# A nanobody against the helical face of Gar-IM

An aspartate on a helix of Gar-IM, a protein from Bacillota, lies at the centre of this site. All three binding loops of the starting nanobody (CDR1, CDR2 and CDR3) converge on it. Every structure and effect described here is predicted, and none rests on measurement.

Target sequence: MFKKKIEDEEILSKMYDFILDTAISERERKIGMMAKKDLERGKYTVAVVNKFSISLQREAMKNGLTPTASDFYHVLESILNEIAPFGTNRGSSLSQNSYLN

Starting nanobody: QGQLVESGGGLVQPGGSLRLSCADAGSISSFSPMGWYRQAPGKERELVARISSYGSTNYADFVKGRFTISRDNAKSTLYLQMNSLKPEDTAMYYCAKIRYYSLDSEEVYWGQGTRVTVSA

Co-folded model of the target and the binder:
Amino acid sequence: MFKKKIEDEEILSKMYDFILDTAISERERKIGMMAKKDLERGKYTVAVVNKFSISLQREAMKNGLTPTASDFYHVLESILNEIAPFGTNRGSSLSQNSYLN
Amino acid sequence: QGQLVESGGGLVQPGGSLRLSCADAGSISSFSPMGWYRQAPGKERELVARISSYGSTNYADFVKGRFTISRDNAKSTLYLQMNSLKPEDTAMYYCAKIRYYSLDSEEVYWGQGTRVTVSA
């Protein structure tokens, strides 16, 4: 029995859910909008989710995250665990590849 | 997909408690936004409580801390714990699963509903 991986359409749906949440900060919403736009344009899903995750990680260090965004960050990491190929570089050394500086 | 089954409704006295359940026959690897809505006779269906795909919750103002929405992803089940029930809570309660297609477009998948009656 083969397990189904999460589809791009479902990942997008979660991004819309996040972006529409009234409890997130303006900066968190901007990060979400940029990631959504990349995924809608057909950019490589693992790269988009990873960049989103890194962006929230940097935001956490810089300004802190709202509780909602912290919850969503854990969902992004779960998605990466499911879809990222073995050996994918997910390190902070790629932090210049984040949506907000 | 749209196979939501509610249970746990019934007749209860004012001040009593009920726990509603909604079984989602969809994929257990999926985590969708879900909610509880209610409809009293002659009234429009209204939101009671909502839980996001990442666990954040929202409640209608009339809930005032009396109800708690929760989800058990391992069991693919959504719950509504209803405490301090009042006669005005009498309604048909519906489980809903939400699919966003864009920031301006969504689809709501409904269960069949479970009846809650609060009467002395």

Numbering runs sequentially along each chain and follows no antibody scheme. The aspartate, target D17, forms a salt bridge with binder R50, hydrogen-bonds to S53 and Y54, and rests against P33 and Y100. All substitutions are in the binder.

## Design 1: P33K, R50N and Y54D

Set against the starting nanobody, this variant has far inferior predicted binding. It cannot be placed reliably, so its contacts are unknown. All three original residues touch target D17. Losing the salt bridge and bringing a carboxylate toward target D17, D21 and D71 are both plausible causes.

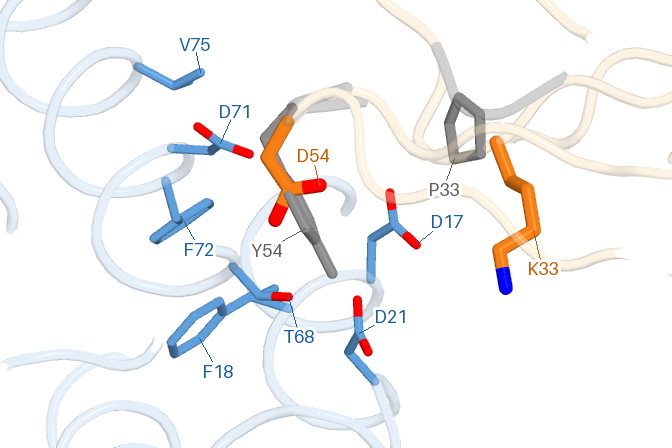
Y54D and P33K are laid onto the earlier pose, with old side chains gray, new ones orange, and target residues including D17, F18 and D21 blue. These views use one predicted model apiece and draw its polar contacts as dashes; a bond that most other predictions lack is treated as absent in the text.

## Design 2: S102Y

The predicted outcome for S102Y, compared with the start, is a large loss. The CDR3 serine only grazes target Y16, and the variant has no dependable binding geometry. A bulky ring may disturb the loop, but the contacts do not establish this.

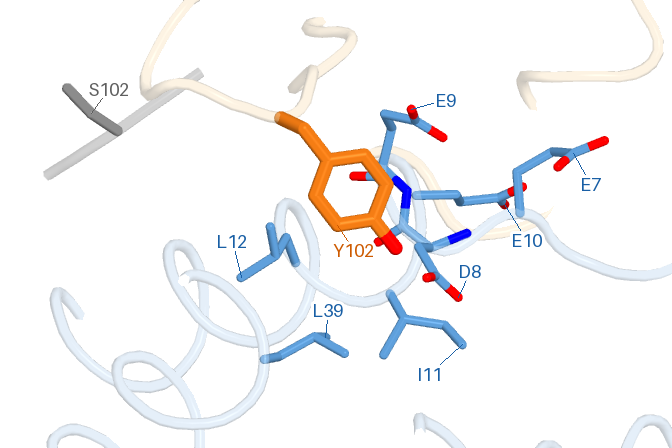
S102Y is laid onto the earlier pose, with target E7 through L12 and L39 drawn.

## Design 3: P33S

When P33S enters the starting nanobody, modelled binding is essentially unchanged. Proline in CDR1 rests against target D17, whereas serine hardly reaches it, suggesting that this packing contributes little. The substitution is not kept.

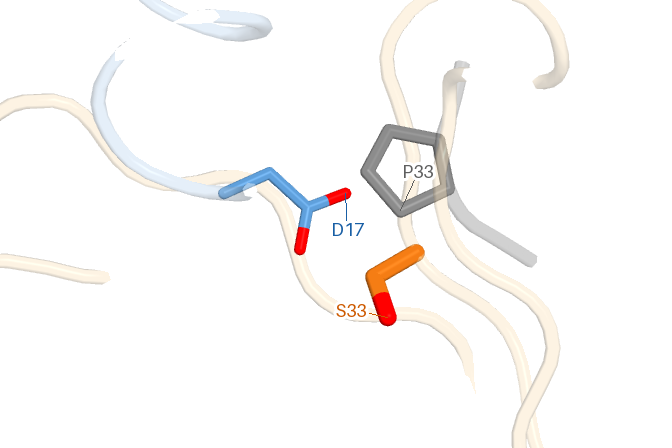
P33S is shown beside target D17.

## Design 4: F31S

By prediction, F31S probably leaves affinity where it is. Binder F31 hydrogen-bonds to target K14 through its backbone, while serine makes only glancing contact. Neither ring nor bond appears essential here, and the start remains the best design so far.

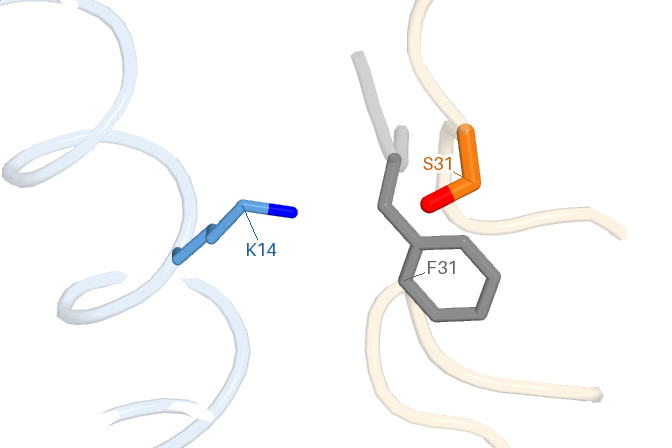
F31S is shown beside target K14.

## Design 5: Y54K

Computed affinity goes sharply down with Y54K. The CDR2 tyrosine lies against target F18, T68, D71 and F72 and hydrogen-bonds to D21 and the D17 backbone. Lysine yields no credible placement. Although its charge complements the nearby acids, a flexible chain presumably cannot replace a broad ring with a polar tip.

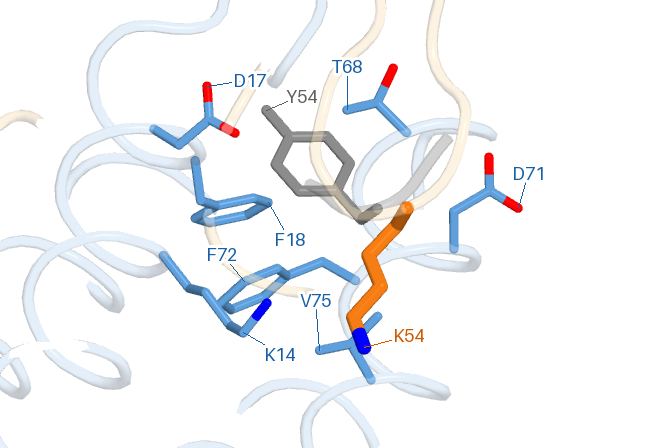
Y54K is laid onto the earlier pose among target D17, F18, T68, D71 and F72.

## Design 6: S32P and Y101L

Against the start, this pair shows superior predicted binding. Binder S32 has no lasting contact, whereas proline brushes target K14. In CDR3, leucine touches target Y16 as lightly as tyrosine does. Elsewhere, hydrogen bonds appear from binder S30 to target K14 and from binder S56 to target D21.

Proline restricts the backbone and may settle CDR1 into a useful shape, but neither substitution can be credited alone. Both are carried forward.

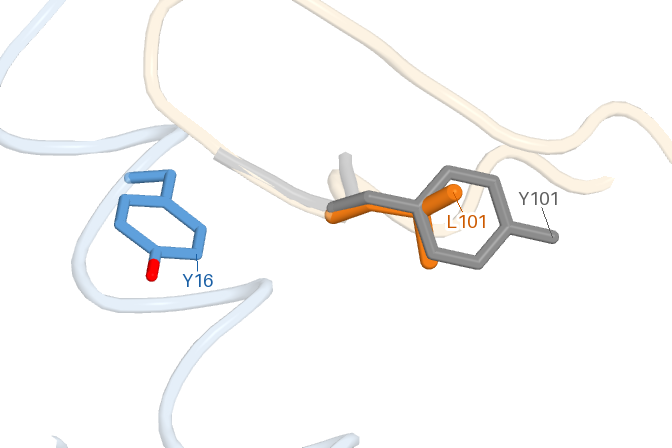
Y101L is shown beside target Y16.

## Design 7: F31L, D104E and V108F

Relative to design 6, the computed result is a gain. Binder L31 keeps the backbone hydrogen bond to target K14, and CDR3 positions 104 and 108 have no persistent target contact before or after. The contacts leave the gain unexplained. All three substitutions join the best design so far.

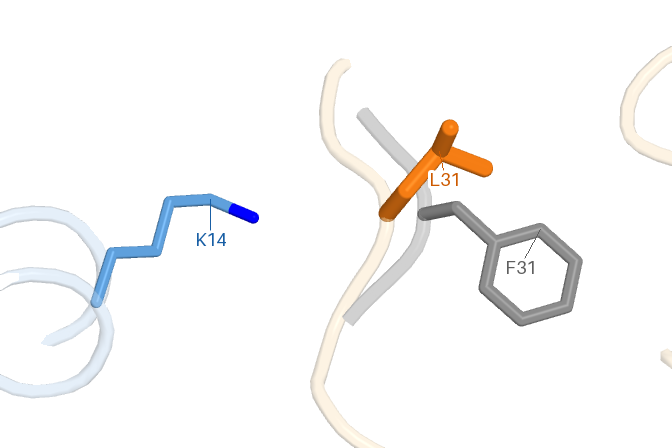
F31L is shown beside target K14.

## Design 8: P33A

Introducing P33A into design 7 improves predicted binding. Alanine makes less contact with target D17 than proline, and the salt bridge from binder R50 to D17, absent in design 7, returns. Three contacts lapse: the binder S30 hydrogen bond to target E10, the S53 backbone bond to target D17, and Y100 packing against target L20.

A small, less constrained residue may let the charges pair better. Serine brings no such benefit in design 3, so the effect may depend on alanine itself or on the intervening substitutions. Design 8 becomes the best design so far.

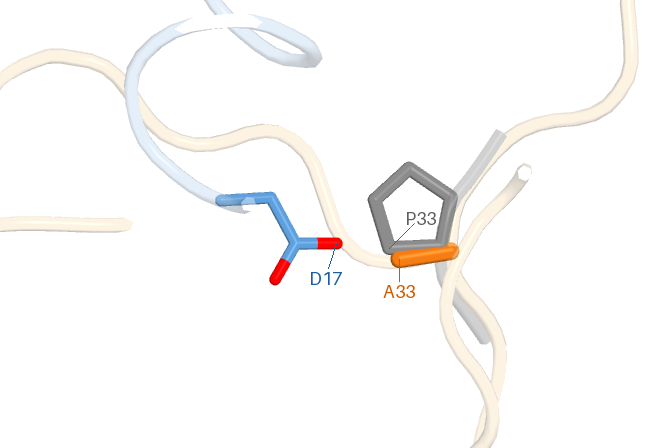
P33A is shown beside target D17.

## Design 9: S53D, Y54F and S56Q

These CDR2 substitutions are expected to lower affinity relative to design 8. Binder D53 adds a salt bridge to target K14, and position 56 shifts its hydrogen bond from target D21 to T68. Phenylalanine preserves the ring packing but lacks the hydroxyl for bonding to target D21 and the D17 backbone. Losing both bonds to D21 may outweigh the new ion pair.

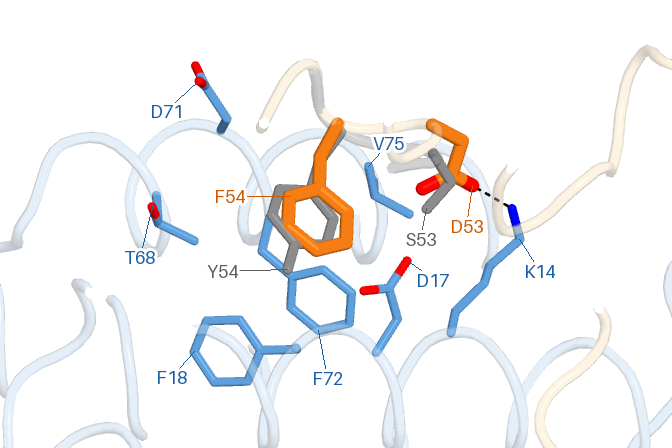
Y54F and S53D are shown with target K14, D17, F18 and F72.

## Design 10: S52M

Predicted affinity falls steeply with S52M. Serine in CDR2 scarcely meets target D17, while methionine presses against D17 and D21. The binder loses its R50 salt bridge, its L31 bond to target K14 and its S30 contact with target I6. A long nonpolar chain probably crowds the carboxylates without satisfying them.

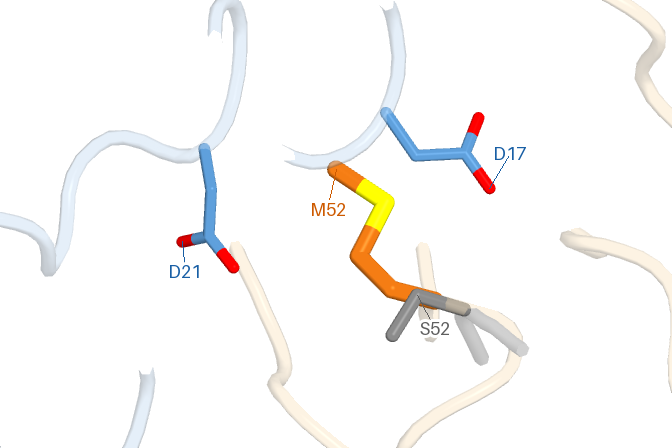
S52M is shown with target D17 and D21.

## Design 11: I28V, S52G and Y54I

Set beside design 8, this variant is far inferior in modelled binding. Binder position 28 still has no stable contact, and glycine, like serine, only skims target D17. Isoleucine retains packing with target F18, T68 and F72 but gives up D71 and both of tyrosine's hydrogen bonds. That is the likeliest cause, although it is not isolated.

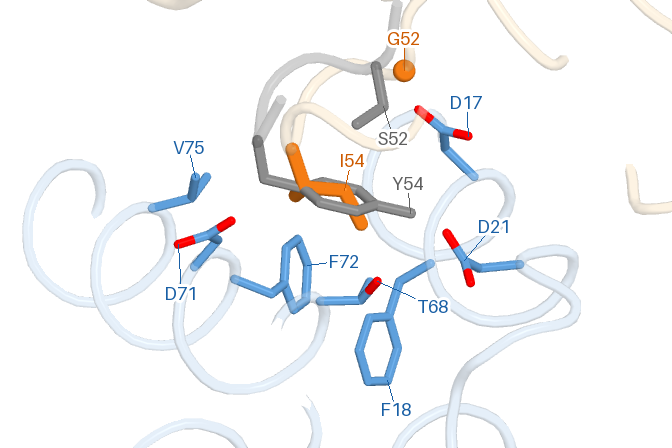
Y54I and S52G are shown with target D17, F18, D21 and F72.

## Design 12: L31F, P32S and L101Y

Restoring these three starting residues to design 8 gives a large predicted loss. Binder F31 loses the backbone bond to target K14, yet S32 gains a hydrogen bond to target S13, and Y101 a backbone bond to target Y16. The contacts alone do not explain the loss, which may reflect loop shape.

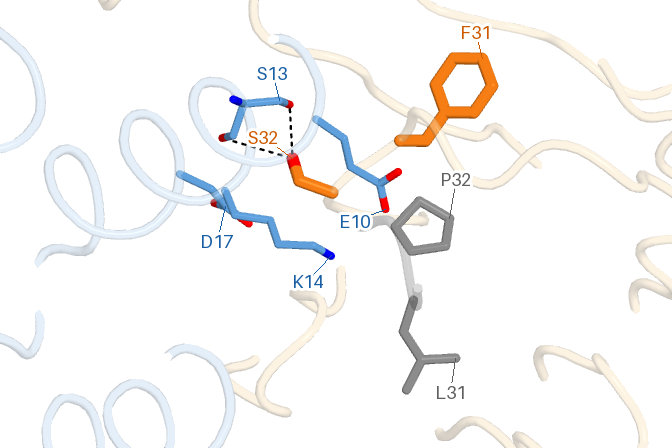
P32S and L31F are shown with target E10, S13, K14 and D17.

## Design 13: S29Q, R50Y and L103F

When this trio enters the best design so far, computed binding is greatly weakened. Binder Q29 loses serine's hydrogen bond to the backbone of target K4, and Y50 replaces the salt bridge to target D17 with a hydrogen bond. Binder F103 meets the same target residues as leucine: Y16, I19, L20, M33 and K36. The missing positive charge is a plausible cause, though the larger ring could also fit poorly.

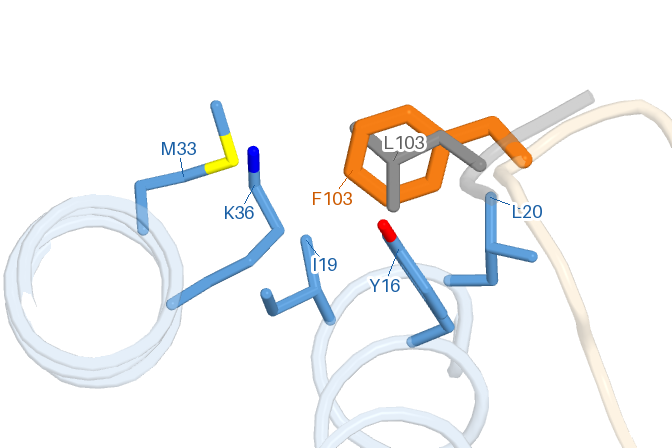
L103F is shown among target Y16, I19, L20, M33 and K36.

## Design 14: S53G and S56D

According to the prediction, this pair probably lowers affinity from that of design 8. Binder position 53 trades packing against target K14 for a backbone bond to D17. Binder D56 hydrogen-bonds to target T22 but puts a negative charge beside D21, serine's former partner. Binder Y54 also loses its bond to D21, so repulsion may be unsettling the loop.

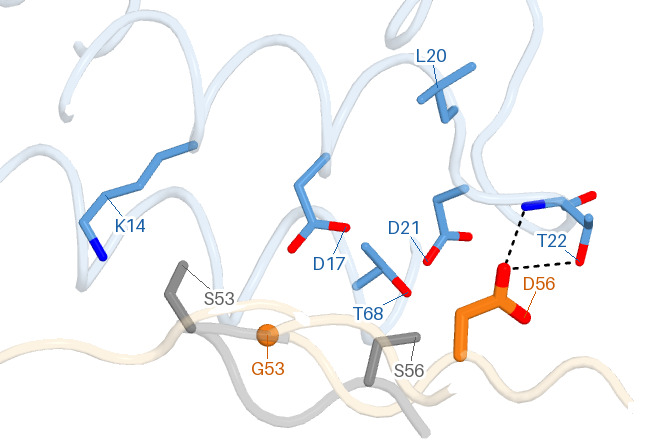
S56D and S53G are shown with target K14, D17, D21 and T22.

## Design 15: P32W and Y54I

Modelled affinity drops far below that of design 8. Binder P32 lightly touches target E10 and K14, while the much larger tryptophan grazes only E10. Isoleucine again keeps some packing and forfeits tyrosine's hydrogen bonds. The parallel with design 11 implicates position 54, though removing proline may add to the cost.

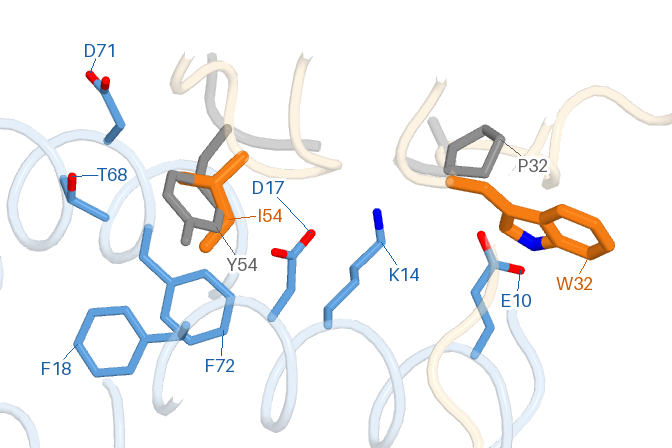
Y54I and P32W are shown with target E10, K14, D17, F18 and F72.

## Design 16: I28L

The I28L variant and design 8 are about equal in predicted binding. Neither side chain at this CDR1 position steadily engages the target, which fits a neutral exchange between similar hydrophobic residues. It is not kept.

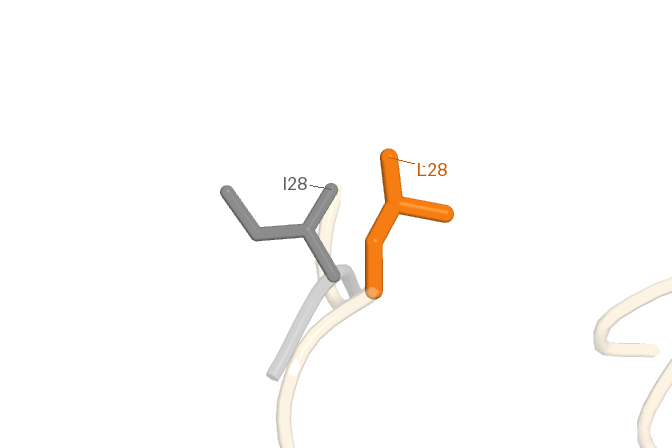
I28L is shown with no target residue near enough to draw.

## What Gar-IM wants from a binder

Design 8 is the best overall, with far better predicted binding than the start and a confidently modelled interface. It carries F31L, S32P, P33A, Y101L, D104E and V108F.

Final nanobody: QGQLVESGGGLVQPGGSLRLSCADAGSISSLPAMGWYRQAPGKERELVARISSYGSTNYADFVKGRFTISRDNAKSTLYLQMNSLKPEDTAMYYCAKIRYLSLESEEFYWGQGTRVTVSA

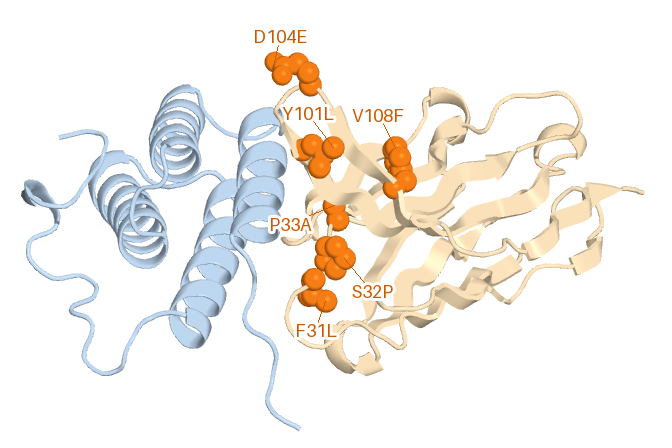
The final complex shows the target in pale blue and the binder in pale orange, with side chains that differ from the start as orange spheres.

The predictions favor a binder that pairs the target's acids with positive charges and hydroxyls. Binder R50 and R99 form salt bridges with target D17 and E10, respectively, and S56 bonds to target D21. Tyrosine at binder position 54 combines packing against target F18 and F72 with two hydrogen bonds, and every design that replaces it fares worse. In CDR3, aromatic Y100 covers target S13, Y16 and D17, while aliphatic L103 occupies the largely hydrophobic patch around target I19, L20 and M33, though neither is varied alone.

The predicted gains come from the periphery of this core, with leucine, proline and alanine at binder positions 31 to 33, of which only alanine has an isolated benefit. The predictions disfavor bulk at binder positions 52 and 102 and, less directly, an acid beside target D21 or loss of the charge facing D17.